Side-chain swaps in a nanobody against an acyl carrier protein

The target was the acyl carrier protein of Pseudomonas viridiflava: MDAEANREELTQEIIELFVSIIGFTPREAVSAQTNFIKDFDIIDDDLTCFMMQVKWRYKLNPDPGWQKIETIDEVVNLVMGKR

The starting binder was a nanobody, numbered here sequentially along its chain rather than by an antibody scheme: DVQLVESGGGLVQPGGSLRLSCAYSGSISSNFAIDWYRQAPGKERELVAGILLARIKRADSTNYADSVKGRFTISRDSAKNTVYLQMNSLKPEDTAVYYCNAAFFGYRGSYDYWGQGTQVTVSS

Computed backbone of the complex, before any changes:
């Protein structure tokens, strides 16, 4: 129960961060299943900015699993599975 | 490939200053983030300071850990392909190996690269 509530709250936080940084996506168009490239054609510059802010907001330590992240839900997994 | 070389570490007394350098080379043609981490013996590696090296349309952005805010300053010299960490008012708890990390989150995937680290020791 706490994990599910924590995941939902975290998902909303990460969506809000995404919308703030990307700037052109309406909040209601973004969900956990949003794919940065396929849904919004977000590439290199904006994605790097977003992921840097995720790293800093959640104080993440880097690990090899960062390499293929394309969706909001995958970012949520990264934050929940990492310190 | 990106290559990172840290330098500038050393032994310094409390209250002193050091400037670390992270020289980067290789095929870099887009935005990337340079973050400094540090690791003290027996502790986990932790974020210290970071900079997004932005292209012309986006300004660089910086981040600092609360423990170093106001004392450390991150900057870049694009002509030398180098990011600096100016560390002032050093304390014994700043003692650690300092690493720079370069990260890309790109079209066909994400990459991150690490330097070998440079030792900073703050002691009498």

The site centered on a helical stretch of the target, running from acidic D44, D45 and D46 past L47, T48, M51 and M52 to K55 and W56, with W66 nearby. The binder's CDR1 and CDR2 met the acidic end, its D35 paired with target K55, and CDR3 lay over the hydrophobic middle. All structures and binding effects described here, however plausible, are only predictions. Each step was compared with the baseline, the best design up to that point.

The first step swapped R to F at position 58, in CDR2, and our calculations indicated that this was neutral toward complex formation. The arginine had formed a salt bridge with target D46 and touched C49, whereas the phenylalanine rested against D45. That bridge seemed dispensable here, and the baseline stayed.

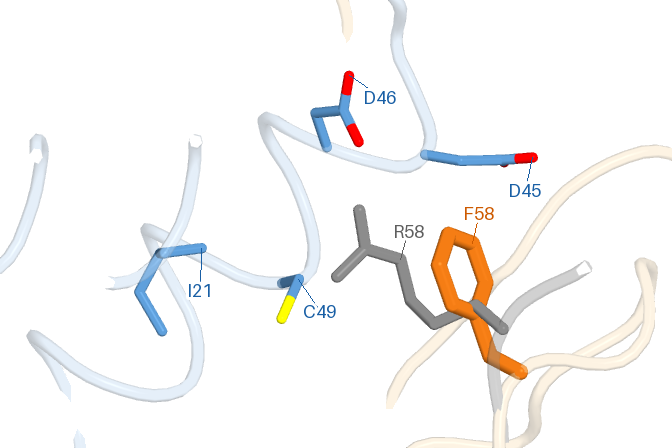
R to F at position 58 near target D45, D46 and C49, with the old side chain gray, the new one orange and target residues blue. Each close-up shows one of several predicted models, with close polar atoms joined by dashes; the text follows the consensus of the predictions, so the two can differ.

Next came N to S at position 31, R to Y at 58 and F to T at 105. This variant was predicted to engage the target about as strongly as the baseline, which was retained. Binder S31 added a hydrogen bond to target D45, while Y58 hydrogen-bonded to D46 and binder K57 formed a salt bridge with it. The small T105 lost target W66, so polar gains may have offset a hydrophobic loss.

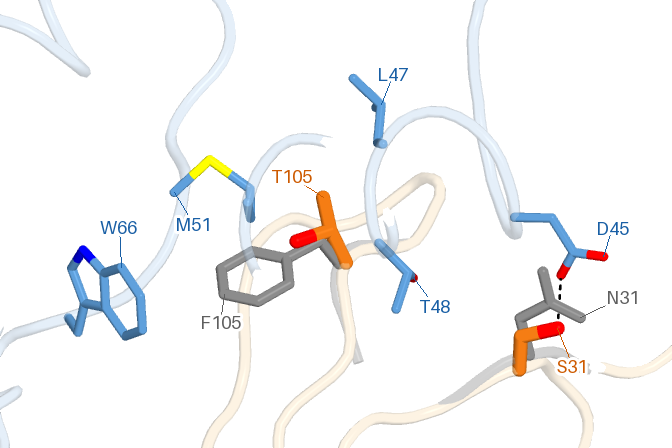
F to T at position 105 and N to S at 31, with target D45, L47, T48, M51 and W66.

With D to H at position 35, F to L at 105 and D to M at 112, predicted binding was worse. Histidine kept the hydrogen bond to target W56 but gave up the salt bridge to K55, which also lost its bond from binder N101. L105 no longer reached target L47, and M112 only grazed the surface. Leaving the lysine without these partners was a plausible cost.

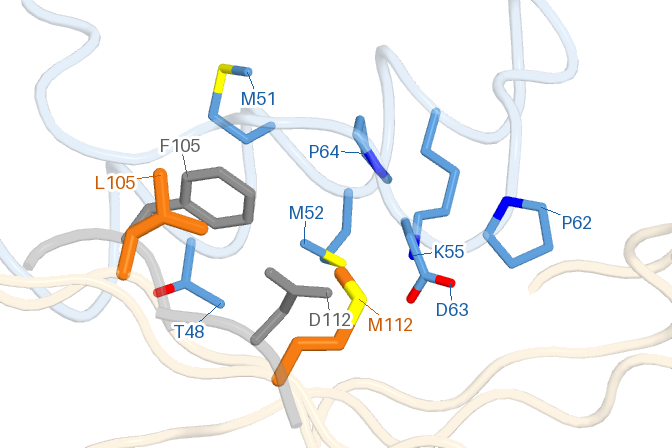
F to L at position 105 and D to M at 112, with target T48, M51, P62 and D63.

Swapping D to E at position 35, F to L at 105 and Y to L at 107 was computed to be roughly neutral, leaving the baseline in place. Glutamate preserved the links to target K55 and W56. The binder shifted, bringing L105 against target M52, K55 and P62 and binder R108 into a salt bridge with D44, while some framework contacts lapsed. Since L105 featured in both this step and the previous one, the contrast hinted that an acid mattered at 35.

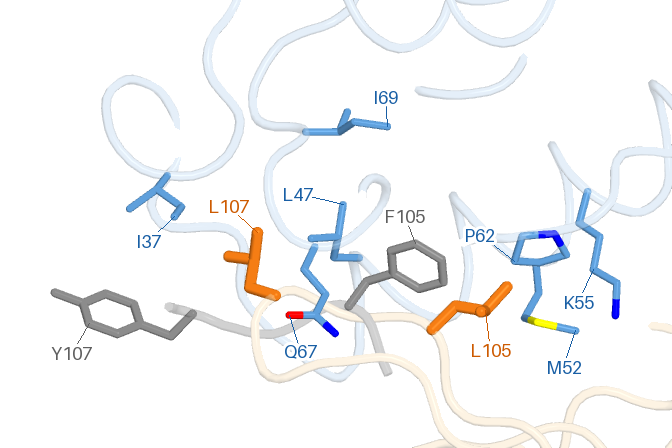
F to L at position 105 and Y to L at 107, with target I37, L47, M52 and K55.

The variant with R to S at position 58, A to F at 103 and F to Y at 104 was predicted to engage the target far more strongly, and became the baseline. In CDR3, A103 had hardly reached the target, but F103 lay against T48, M51 and W66. The added hydroxyl let Y104 hydrogen-bond to target D44, while S58 made no lasting contact. Burying a ring on a hydrophobic patch and giving a carboxylate a donor both probably helped, though no swap was isolated.

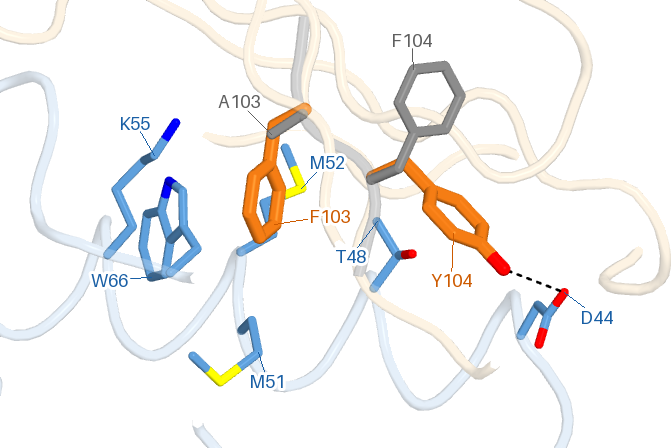
A to F at position 103 and F to Y at 104, with target D44, T48, M51 and W66.

Under N to Q at position 31, D to E at 35 and N to Y at 101, modelled binding worsened. The longer Q31 lost the asparagine's hydrogen bonds to target D45 and T48, and Y101 traded a bond to target K55 for one to the backbone of P62. E35 kept the aspartate's partners, making the other swaps the likelier causes.

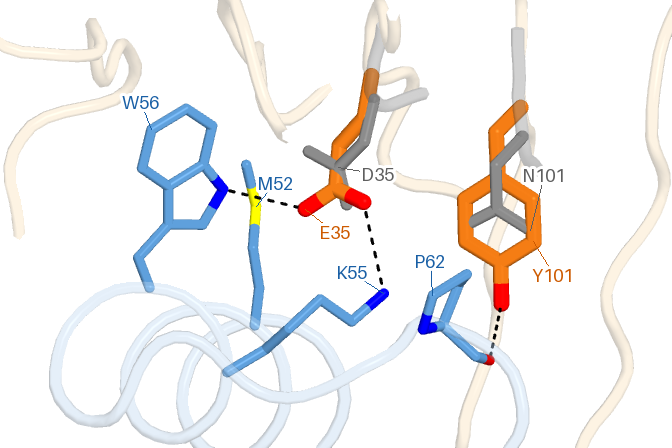
D to E at position 35 and N to Y at 101, with target K55, W56 and P62.

Our calculations indicated that F to W at position 105, on its own, disfavored complex formation. In this baseline, F105 sat among target F36, I37, L47, M51 and I69, with its backbone bonded to T48. Tryptophan kept most of this but lost I37, and binder K57 parted from target D46. The pocket may have been too snug for the larger ring.

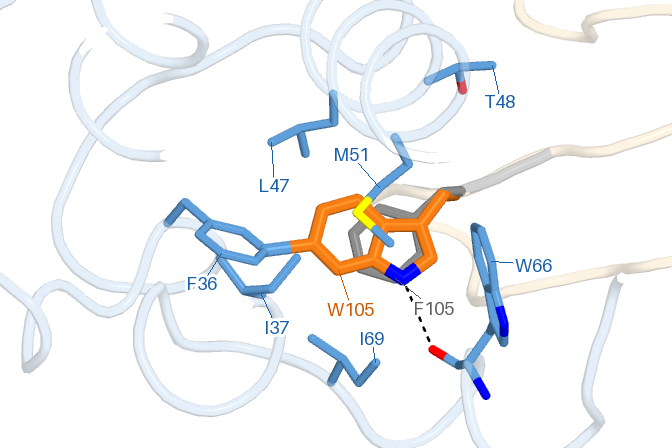
F to W at position 105, with target F36, I37, L47, M51 and I69.

The variant with only L to V at position 52 was predicted to engage the target less strongly. The shorter side chain stayed on target C49 but exchanged T48 for M52. Farther away, binder D112 lost target W66 and binder W114 lost P62, suggesting that the cost lay in how this particular design settled as a whole.

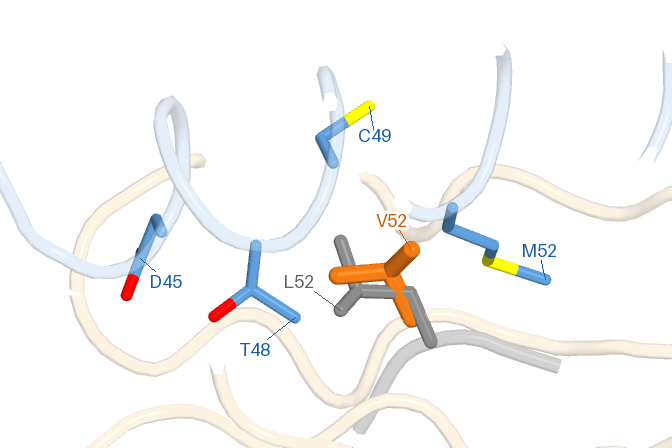
L to V at position 52, with target T48, C49 and M52.

With N to R at position 31, D to W at 35 and S to T at 110, predicted binding was far worse. R31 gained a salt bridge to target D44 but dropped the hydrogen bonds to D45 and T48. W35 leaned on target M52 and W56 with no charge to offer K55, while T110 touched W66 as serine had. Again, removing the acid at 35 accompanied a decline.

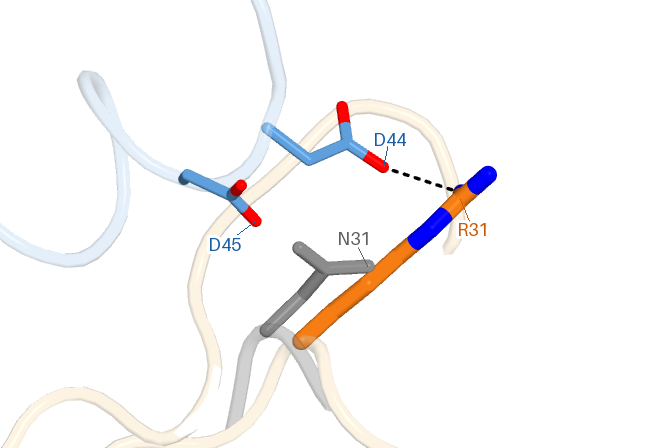
N to R at position 31, with target D44 and D45.

Swapping A to G at position 33, G to S at 106 and R to S at 108 was computed to disfavor the complex. Without its methyl group, binder position 33 largely lost touch with target M52, and binder N31 and L52 let go of T48. Positions 106 and 108 had little contact before or after, so any effect there was probably indirect.

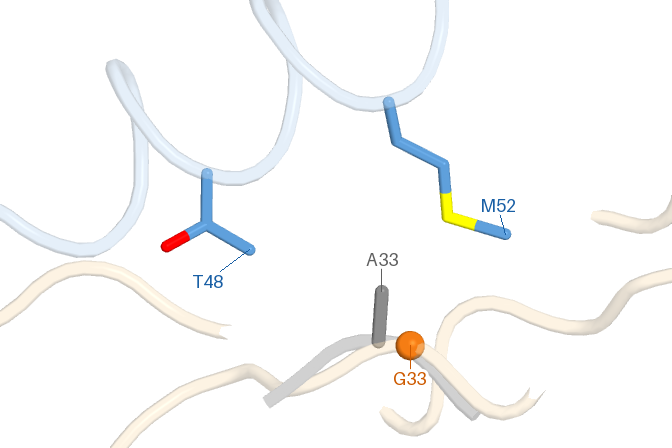
A to G at position 33, with target T48 and M52.

The variant with I to R at position 51, K to P at 57 and F to I at 103 was expected to bind less strongly. Position 51 remained peripheral, but proline removed the salt bridge to target D46. I103 touched target M52 and W66 while losing T48 and M51, and binder F105 withdrew from F36 and I37. A branched side chain seemed a poor substitute for the flat ring, although proline could also have distorted CDR2.

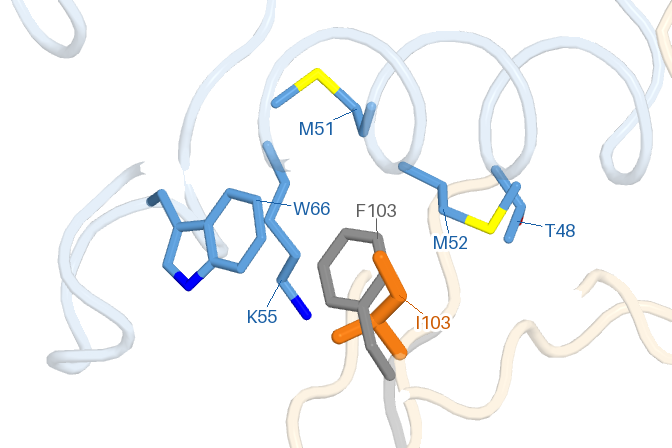
F to I at position 103, with target T48, M51, M52 and W66.

Under A to Y at position 54, Y to S at 104 and Y to N at 107, modelled binding was worse. Y54 found no stable partner, and S104 fell short of target D44. N107 bonded to D44 through its backbone but abandoned the tyrosine's contacts with target I37, I42 and L47. Small polar residues apparently could not match the reach of the rings.

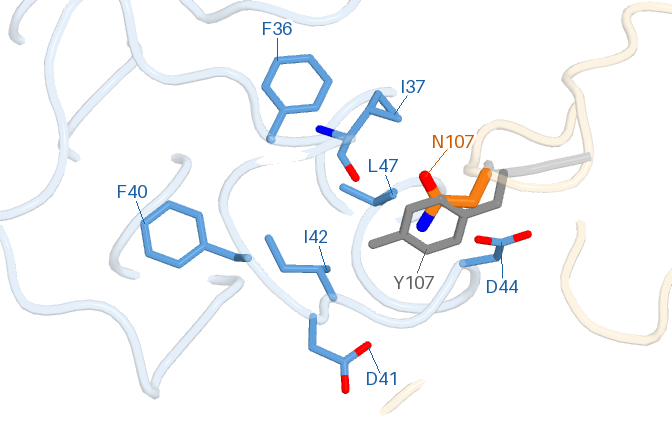
Y to N at position 107, with target I37, I42, D44 and L47.

Our calculations indicated that N to G at position 31, F to A at 103 and F to V at 105 together disfavored complex formation. G31 held target D45 and T48 through backbone hydrogen bonds. A103 lost target M51 and W66, and V105 reached those residues but not F36, I37, L47 or I69, leaving much of the hydrophobic surface uncovered.

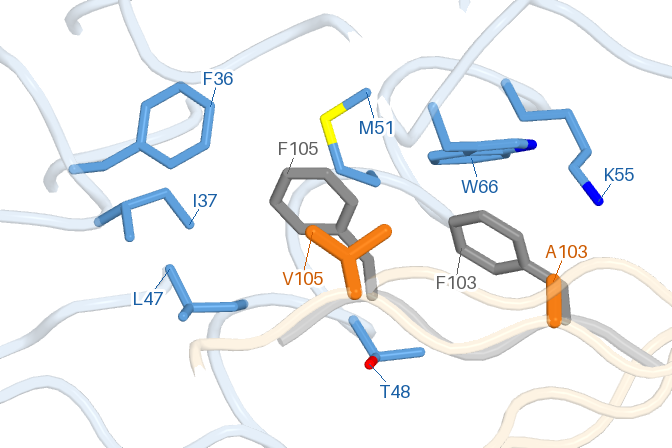
F to V at position 105 and F to A at 103, with target F36, L47, M51 and W66.

With N to G at position 31 alone, the binder was predicted to engage the target more strongly, and this became the baseline. Glycine gave up contact with target D44 but bonded through its backbone to D45 and T48. Binder R55 gained a salt bridge to D45, and F103 spread onto M52 and P62. Removing the side chain may have let the loops settle closer. The result also implicated the missing phenylalanines in the previous step's decline.

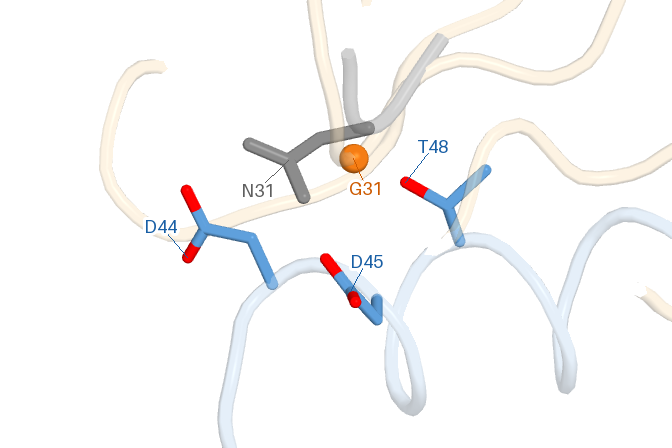
N to G at position 31, with target D44, D45 and T48.

With S to R at position 30, A to I at 54 and S to Y at 110, predicted binding was worse. R30 stayed at the margin, I54 pressed against target D45, and Y110 added a hydrogen bond to the backbone of target D63. However, binder G31 and R55 both lost their bonds to D45. Crowding around that aspartate may have outweighed the new contacts.

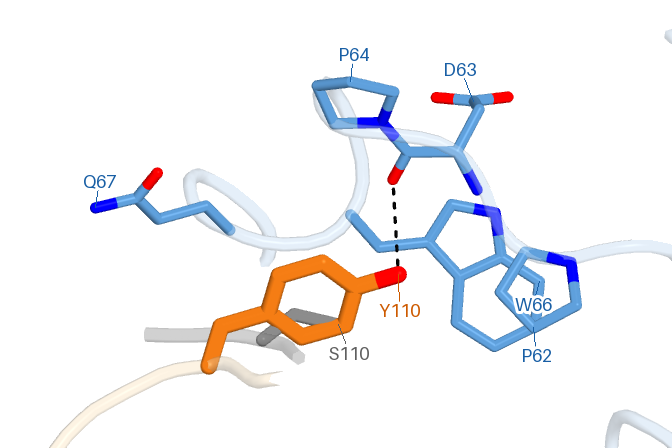
S to Y at position 110, with target D63, W66 and Q67.

Swapping L to V at position 52, S to R at 58 and S to V at 110 was computed to favor complex formation, and the set was kept. The restored R58 formed a salt bridge with target D46 and bonded to the backbone of I21. V110 offered a more hydrophobic surface to target W66 and Q67, and V52 again traded T48 for M52. That valine had been unfavorable alone on an earlier baseline, so either its context mattered or its companions compensated.

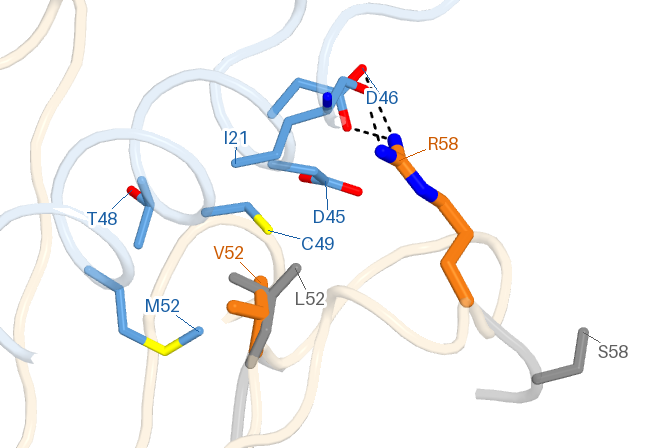
L to V at position 52 and S to R at 58, with target I21, D46, C49 and M52.

This design was the best overall, predicted to bind far better than the start, with a confidently modelled interface. It carried G31, V52, F103, Y104 and V110, with position 58 back at arginine.

The final sequence was: DVQLVESGGGLVQPGGSLRLSCAYSGSISSGFAIDWYRQAPGKERELVAGIVLARIKRADSTNYADSVKGRFTISRDSAKNTVYLQMNSLKPEDTAVYYCNAFYFGYRGVYDYWGQGTQVTVSS

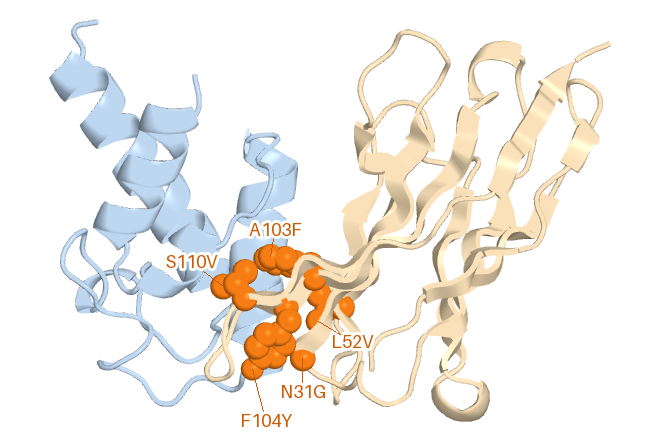
The final complex, with the target pale blue, the binder pale orange and side chains that differ from the start as orange spheres.

Overall, the predictions favored an aromatic CDR3 over the target's hydrophobic surface: binder F103 on M51 and W66, F105 among F36, L47 and I69, and Y107 beside I37. At the target's acidic end, they favored donors and positive charges, namely Y104 for D44, R55 and the backbone of G31 for D45, and, less decisively, R58 for D46. Target K55 appeared to want an acid at binder position 35, supported by N101. The changes to avoid, mostly judged from combined swaps, were losing that acid, shrinking the CDR3 rings once F103 was present, placing tryptophan at 105, and adding bulk at 31 or 54 beside target D45.